Designing a minibinder against a Curtobacterium HNH nuclease domain

A lysine projects from a helix of the target, an HNH nuclease domain-containing protein from Curtobacterium, and meets glutamates on a 94-residue minibinder. All structures and binding outcomes described here are computed predictions, and none comes from an experiment.

Target sequence: MLRRAENVTMRHRVNLFTRRGRVELTVGRSTYYVGSKVRKDELNAAFATSDRNPVKVGRVKERQYWWFRGRWFWDNDNLLPEQAFALLDTRDRRQASTIARAHTIANSPSQPVQYRRGAIPREVKELVWARDGGRCGTCGSISELQFDHIIPVSRGGSSEPENLQVLCGPCNRRKGVAVG

Starting binder: MRLTAEEAIERVALRLSARFGLTPDVQIAALPRGRIYYMYTFRRGDKTLVMLGRQGSRTVDLTMRRRDGPRRRERFRDADVDAIYRAAVAFLAS

Here is the predicted structure of the unmutated complex.
């Protein structure tokens, strides 16, 4: 059975000199080292072609975890990559057909991805938190921390890491008035 | 010859490691919609330097902080190894 996986993140902890390391998968609140050490370049190349080739990232318990077209999946049938592709591509084609049929009743915006306004994915928050050291960028406080869009969403700001920062409540409120 | 952000970060990291005798934390993260990020973190005394780059980009972001101090960010849009290295050295040696 092949299913979309929720609450999965991946980090590749690499040694600078050997260019190798194990992959960490976080599933829900638990983090697992999966597989043997892999070269940074090998994993990067696999991800670069993941729109055509599902990447088997690793196994946690009875589940094999796959990355395909920007999403996580798992199977418990020990699928081969070509089997995973066949199933995943078929699901994508079926979903595209369903959306096309629904198109006539939707006055939806021309946006290709349906995000809540201002929503920041968990994986993005975790990266920004690690980058910012878990402290307010203005005063260094560890209290009342919030994620802030540098360019506000209302002005077309993205929710990508480059447009995000960590600020405490007081500093964020002062900034909001200034942009306002 | 145009370097990517990752290639530039790695070259800077090797030079910083050699100069300061440090080993950075190196992580690569897969984010939604196929976004791959490279984050290299050096710590020296009370200083933390983070170099961040995205796959397919030539922009490197430096985030620099002393333990309890304000964060300083510098952005390098052309994967300029020498400029990034000089800024990193100036901070780590300060």
């Amino acid at each position: 059975m092949l299913r979309r996986a929720e609450n999965v993140t991946m980090r590749h902890r690499v040694n600078l000199f050997t260019r190798r390391g194990r992959v960490e998968l976080t599933v829900g609140r638990s983090t697992y080292y999966v597989g043997s050490k892999v070269r940074k370049d090998e994993l990067n190349a696999a991800f670069a072609t993941s729109d055509r080739n599902p990447v088997k990232v690793g196994r946690v318990k009875e589940r094999q975890y796959w990355w395909f077209r920007g999403r996580w999946f798992w199977d418990n049938d020990n699928l081969l990559p070509e089997q995973a592709f066949a199933l995943l591509d078929t699901r994508d084609r079926r979903q595209a057909s369903t959306i096309a049929r629904a198109h006539t009743i939707a006055n939806s915006p021309s946006q290709p991805v349906q995000y809540r306004r201002g929503a920041i994915p968990r994986e993005v928050k975790e990266l920004v938190w690690a980058r910012d050291g878990g402290r307010c960028g203005t005063c260094g406080s560890i209290s009342e921390l919030q994620f802030d869009h540098i360019i506000p969403v209302s002005r077309g700001g993205s929710s990508e890491p480059e447009n995000l920062q960590v600020l405490c409540g007081p500093c964020n409120r002062r900034k909001g008035v200034a942009v306002g | 010859m145009r370097l990517t952000a990752e290639e530039a970060i790695e070259r800077v990291a090797l030079r910083l490691s050699a100069r300061f005798g440090l080993t950075p934390d190196v992580q690569i993260a897969a984010l939604p919609r196929g976004r791959i990020y490279y984050m290299y973190t050096f710590r020296r005394g009370d200083k933390t330097l983070v170099m961040l780059g995205r796959q397919g980009s030539r922009t490197v972001d430096l985030t620099m902080r002393r333990r309890d101090g304000p964060r300083r960010r510098e952005r390098f849009r052309d994967a300029d190894v020498d400029a990034i290295y000089r800024a990193a050295v100036a901070f780590l040696a300060s």

That lysine is the target's Lys40. Beside it, the binder's first strand pairs with the target strand carrying His12 and Val14, while its later strands face the target helix carrying Leu127 and Arg131. Each step mutates the best binder so far, called the reference, and is compared with it. Mutated residues always belong to the binder, and the residues they touch to the target.

Step 1 changes valine 26 to isoleucine, arginine 33 to valine and tyrosine 40 to isoleucine. Val26 pairs with Val14, Arg33 grazes Gly70, and Tyr40 hydrogen-bonds to Lys40. The variant is expected to be a much weaker binder. Ile26 reaches Leu16 but loses its backbone hydrogen bond, and Ile40 makes no lasting contact. Either loss could contribute.

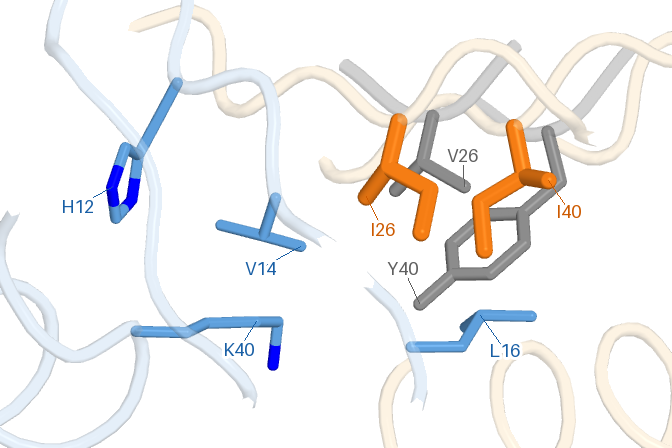
Valine 26 to isoleucine and tyrosine 40 to isoleucine, with old side chains gray, new ones orange, and target residues including Val14 and Lys40 blue. The close-ups each come from a single predicted structure, whose polar contacts are dashed; the text follows the consensus of the predictions, so the two can differ.

Step 2 changes leucine 52 to glutamate, glutamine 55 to leucine and arginine 73 to isoleucine. Leu52 rests on Leu127, Gln55 brushes Asn44, and Arg73 lies near the like-charged Arg131. A weaker binder is expected. The binder shifts, and none of the new side chains holds a contact. Putting a charge where leucine met leucine may be part of the cost.

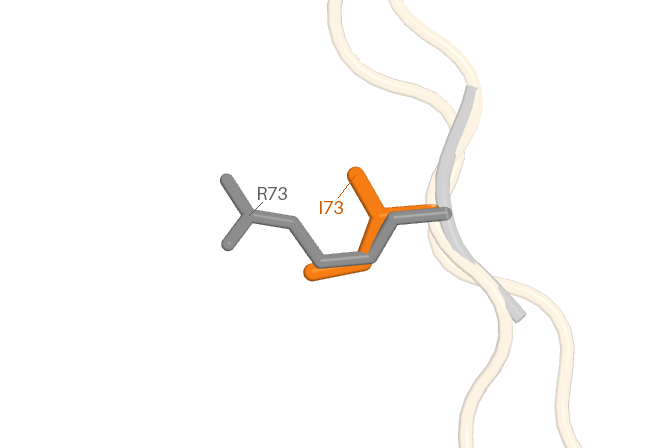
Arginine 73 to isoleucine, with the old binder superimposed on the new pose.

Step 3 changes leucine 14 to phenylalanine, proline 24 to isoleucine and arginine 71 to methionine. Leu14 and Pro24 cover Leu16, while Arg71, in a distant loop, touches Asp132, Gly137 and Gln165. This design is expected to bind more weakly. Phe14 adds contact with Arg19, but Met71 loses the hydrogen bond to Gln165. The individual effects cannot be separated.

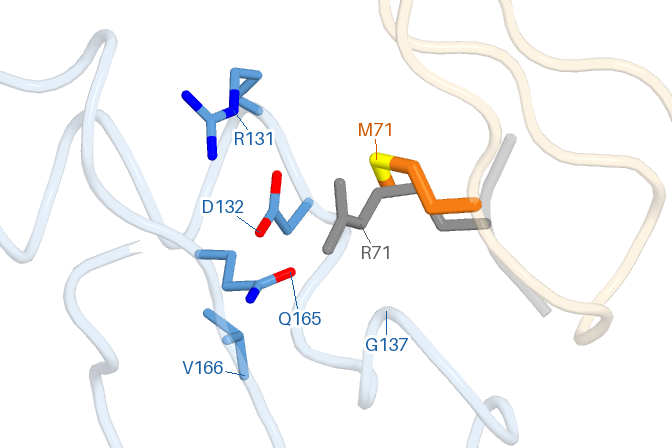
Arginine 71 to methionine, beside target Asp132, Gly137 and Gln165.

Step 4 changes isoleucine 28 to arginine, arginine 35 to leucine and tyrosine 38 to histidine. Ile28 pairs with His12 and leans on Lys40, Arg35 forms a salt bridge with Glu160, and Tyr38 skims Asn44. The expected result is a weaker binder. Arg28 touches Leu43 instead, and the loss of both its strand pairing and the Glu160 bridge plausibly matters.

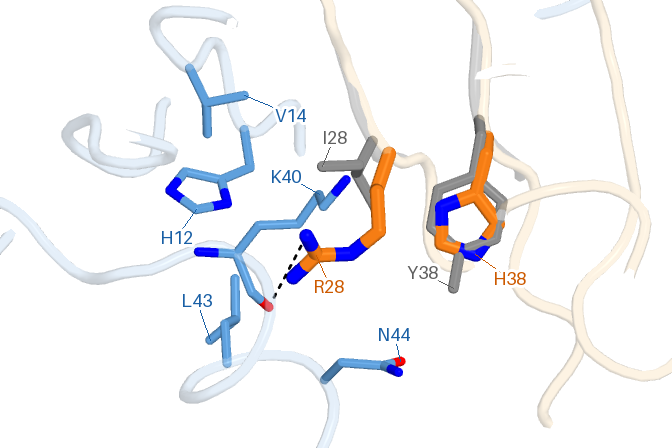
Isoleucine 28 to arginine and tyrosine 38 to histidine, near target His12, Lys40 and Leu43.

Step 5 changes alanine 30 to methionine, where the first strand sits against Met10, Phe47 and Trp67. The variant is expected to be a stronger binder and becomes the reference. Met30 lies against Phe47 and Trp67. Its flexible, nonpolar chain may fit these rings well, although it gains no new partner that would explain the improvement.

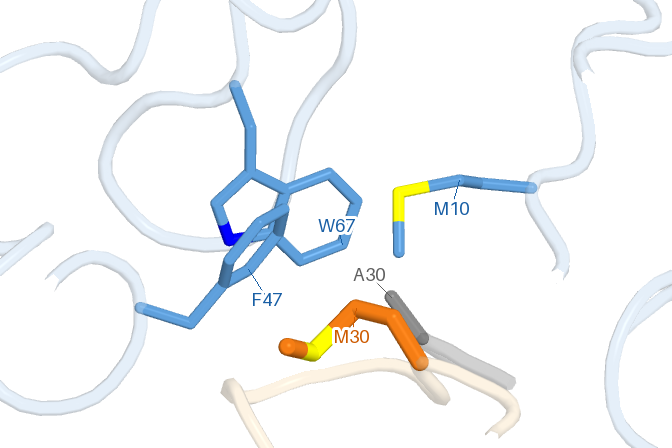
Alanine 30 to methionine, among target Met10, Phe47 and Trp67.

Step 6 changes valine 26 to phenylalanine, isoleucine 28 to leucine and arginine 71 to histidine. Their backbones bond to Val14, His12 and Gly137, respectively. Binding is expected to be much weaker. His71 keeps its backbone bond, but Phe26 now pairs with His12 and Leu28 moves to Phe47. The strand appears to have slipped out of register, perhaps to accommodate the ring.

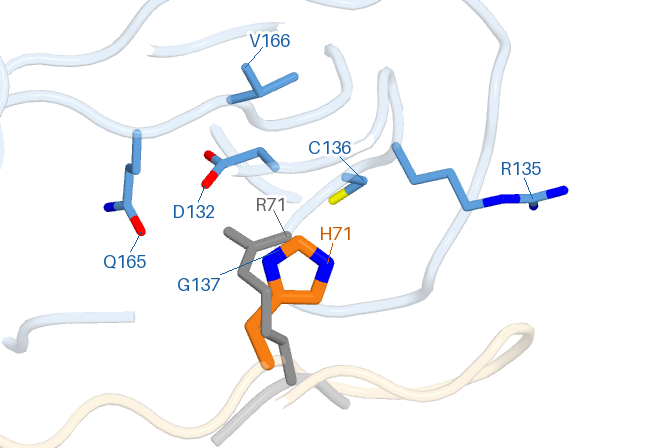
Arginine 71 to histidine, near target Asp132, Arg135 and Gly137.

Step 7 changes proline 32 to serine at the end of the first strand, where the proline touches Pro121 and Glu123. A stronger binder is expected, and Ser32 joins Met30 in the reference. Serine hydrogen-bonds to Glu123 through both backbone and side chain, and the binder's Arg35 gains a salt bridge there. The likely advantage is that serine can donate hydrogen bonds, which proline cannot.

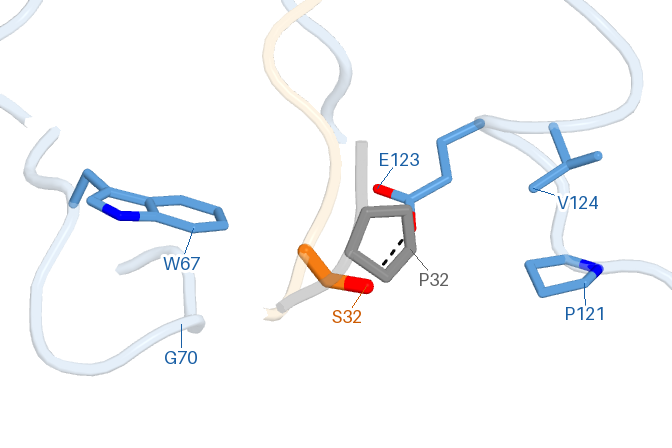
Proline 32 to serine, beside target Pro121 and Glu123.

Step 8 changes glutamine 27 to glutamate, at a first-strand position lying against Arg13. The variant is expected to be a weaker binder. Glu27 forms salt bridges with Arg11 and Arg13, but the binder's Asp25 loses its bridge to Arg13, as Arg35 does to Glu123. The new charge pairs may simply displace existing ones.

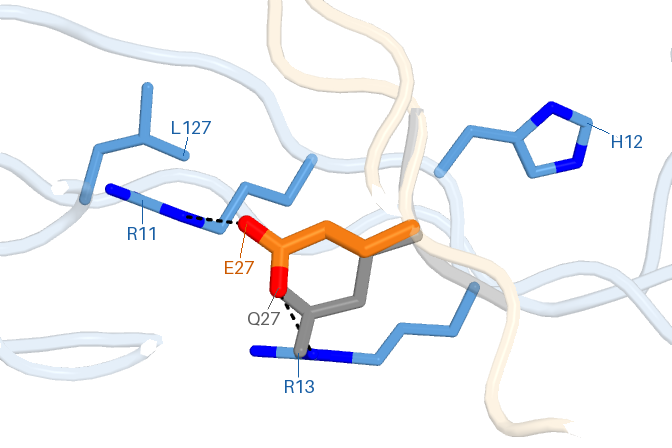
Glutamine 27 to glutamate, beside target Arg11 and Arg13.

Step 9 changes arginine 71 to leucine. In the reference, this arginine forms a salt bridge with Asp132 and bonds to the backbones of Arg135, Gly137 and Val166. Expected binding is about the same. Leu71 keeps the packing against Asp132 and Gly137 and the backbone bond to Gly137, suggesting that the charged tip adds little.

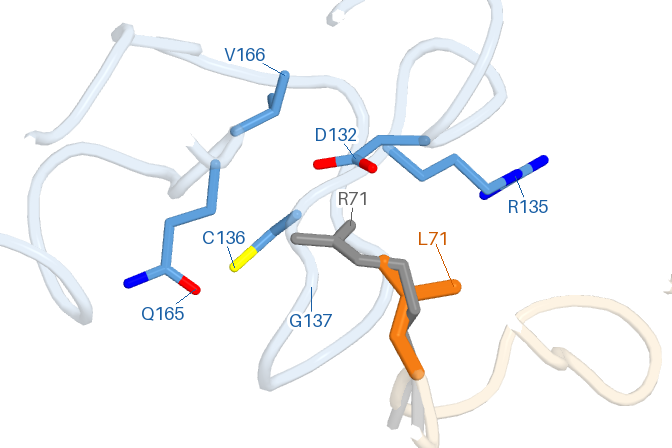
Arginine 71 to leucine, near target Asp132, Gly137 and Val166.

Step 10 changes arginine 71 to isoleucine, starting from the same contacts. The variant is expected to be neither a stronger nor a weaker binder, so arginine stays. Ile71 holds the contacts that leucine did, and the binder's Arg73 takes over the bridge to Asp132, which may compensate.

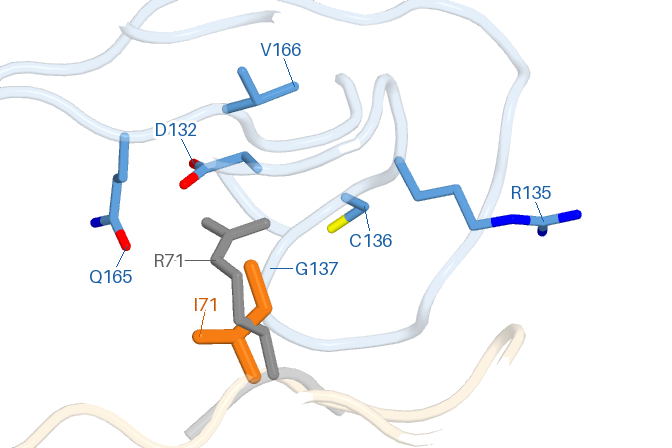
Arginine 71 to isoleucine, near target Asp132 and Gly137.

Step 11 changes glutamate 6 to glutamine in the first helix, where the glutamate forms a salt bridge with Lys40. A much weaker binder is expected. Gln6 makes only glancing contact with Lys40 and Asn44. Because glutamine is nearly the same size as glutamate, the missing charge is the probable cause.

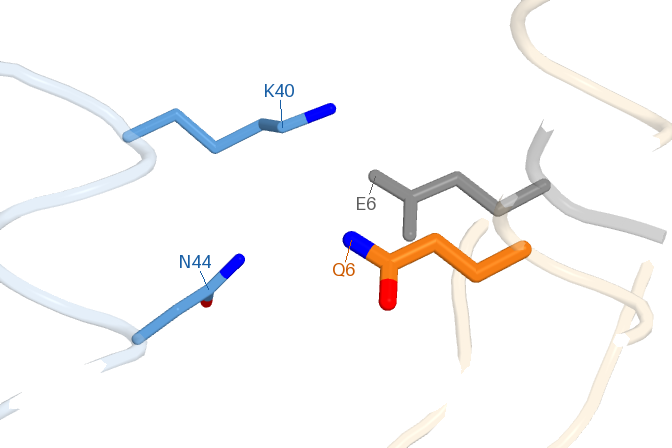
Glutamate 6 to glutamine, beside target Lys40 and Asn44.

Step 12 changes valine 26 to proline, isoleucine 28 to phenylalanine and methionine 30 to tyrosine. Val26 and Ile28 pair with Val14 and His12, and Met30 here touches Met10 and Phe47. The design is expected to bind far more weakly. Phe28 packs more widely and Tyr30 bonds to Met10 and Asn44, but Pro26 loses the backbone bond to Val14. Proline lacks an amide hydrogen, which may outweigh those gains.

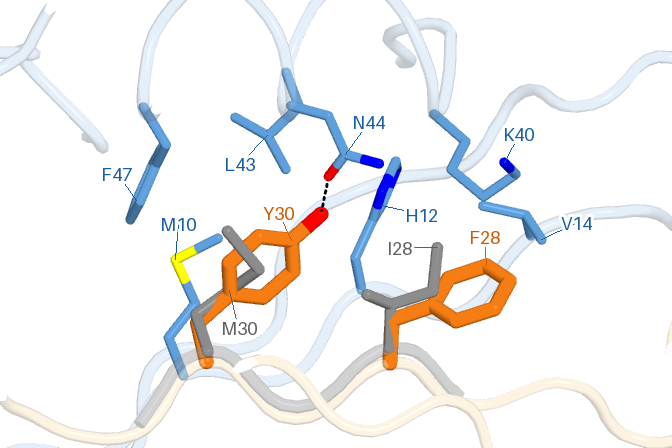
Methionine 30 to tyrosine and isoleucine 28 to phenylalanine, near target Met10, His12 and Phe47.

Step 13 changes valine 50 to serine in the third strand, where the valine presses against Arg131. This variant is expected to be a much weaker binder. Ser50 scarcely reaches Arg131. Arginine has a nonpolar stem beneath its charged tip, and a small polar residue probably covers it poorly.

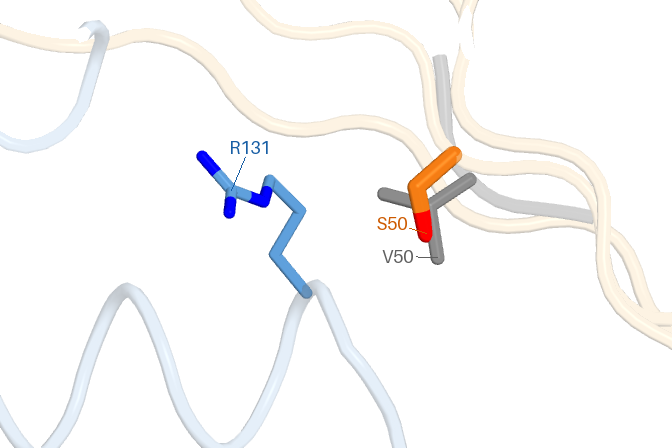
Valine 50 to serine, opposite target Arg131.

Step 14 changes glutamine 27 to glutamate, methionine 30 to alanine and arginine 33 to glutamate. Gln27 touches Arg13, Met30 touches Met10 and Phe47, and Arg33 only brushes Trp67 and Gly70. The combination is expected to be a stronger binder, and all three mutations enter the reference.

Glu33 forms salt bridges with the target's Arg4 and Arg71, and both it and the binder's Gly34 bond to the backbone of Gly70. Ala30 pairs with Met10, and Glu27 again bridges Arg11 and Arg13. Since Glu27 alone was unfavorable and methionine earlier outdid alanine, the charge reversal at position 33 is a plausible source of the gain, but no variant isolates it.

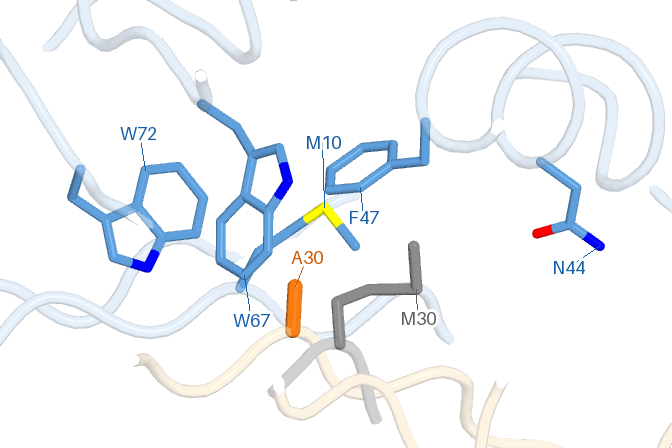
Methionine 30 to alanine, among target Met10, Phe47 and Trp67.

Step 15 changes valine 50 to alanine. In the new reference, the valine has only marginal contact with Arg131. The expectation is a weaker binder. Ala50 is similarly marginal, so direct contacts do not explain the result. The binder's Leu31 loses Leu127, hinting that valine's bulk also supports the surrounding packing.

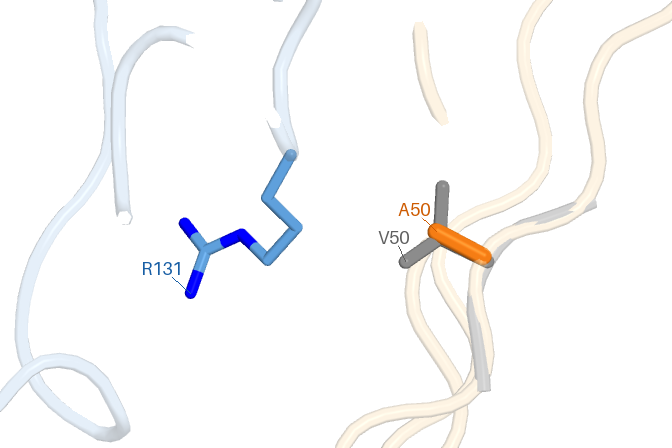
Valine 50 to alanine, opposite target Arg131.

Step 16 changes valine 26 to methionine, where the valine pairs with Val14 and nestles against Val14 and Leu16. Weaker binding is expected. Met26 keeps all these contacts, leaving the cause unclear. Valine may simply fit best, as every replacement tried here, even isoleucine, occurs in a design predicted to be weaker.

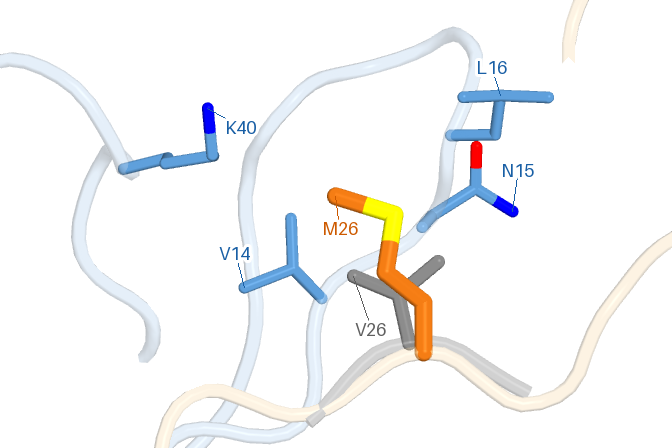
Valine 26 to methionine, beside target Val14 and Leu16.

Step 17 changes aspartate 61 to tyrosine in the fourth strand, at the edge of contact with Glu162. The variant is expected to bind about as well as the reference, which is retained. Tyr61 lies against Glu162, but a ring beside this charged residue apparently brings little benefit.

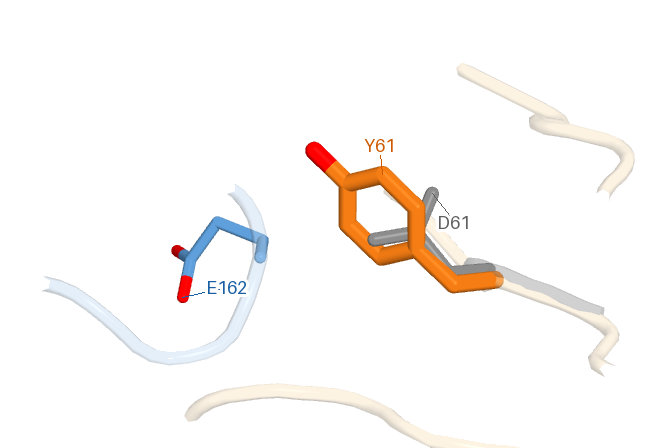
Aspartate 61 to tyrosine, beside target Glu162.

The best design overall comes from step 14 and is expected to be a much stronger binder than the start, with a confidently predicted interface. It carries glutamine 27 to glutamate, proline 32 to serine and arginine 33 to glutamate, with position 30 back at alanine.

Final binder: MRLTAEEAIERVALRLSARFGLTPDVEIAALSEGRIYYMYTFRRGDKTLVMLGRQGSRTVDLTMRRRDGPRRRERFRDADVDAIYRAAVAFLAS

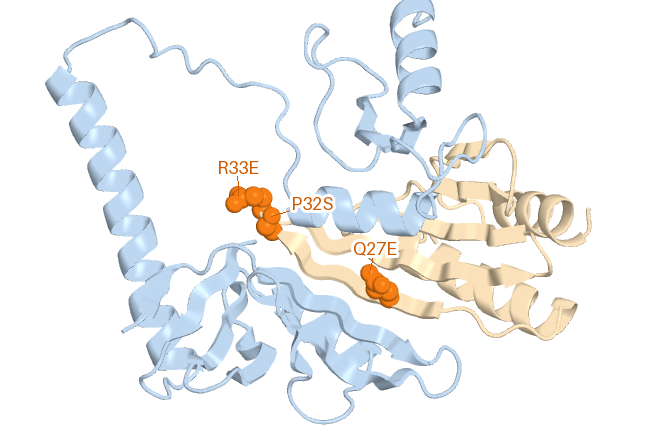
The final complex, with the target pale blue, the binder pale orange and side chains that differ from the start as orange spheres.

The predictions favor a binder whose first strand pairs in register with the target's Met10, His12 and Val14. This calls for nonpolar side chains: valine at position 26, isoleucine at 28, and alanine or methionine at 30, depending on its neighbors. Around that strand, they favor a negative charge at position 6 for the target's Lys40, a hydrogen-bond donor at 32 for its Glu123, and valine at 50 near its Arg131. Glutamates at 27 and 33 face target arginines, but are supported only in combination.

Binder positions 61 and 71 are more forgiving, accepting tyrosine and branched nonpolar side chains, respectively. The predictions argue against neutralizing Glu6, shrinking Val50, replacing Val26 with a larger residue or proline, and adding a charge that merely takes over a neighbor's salt bridge.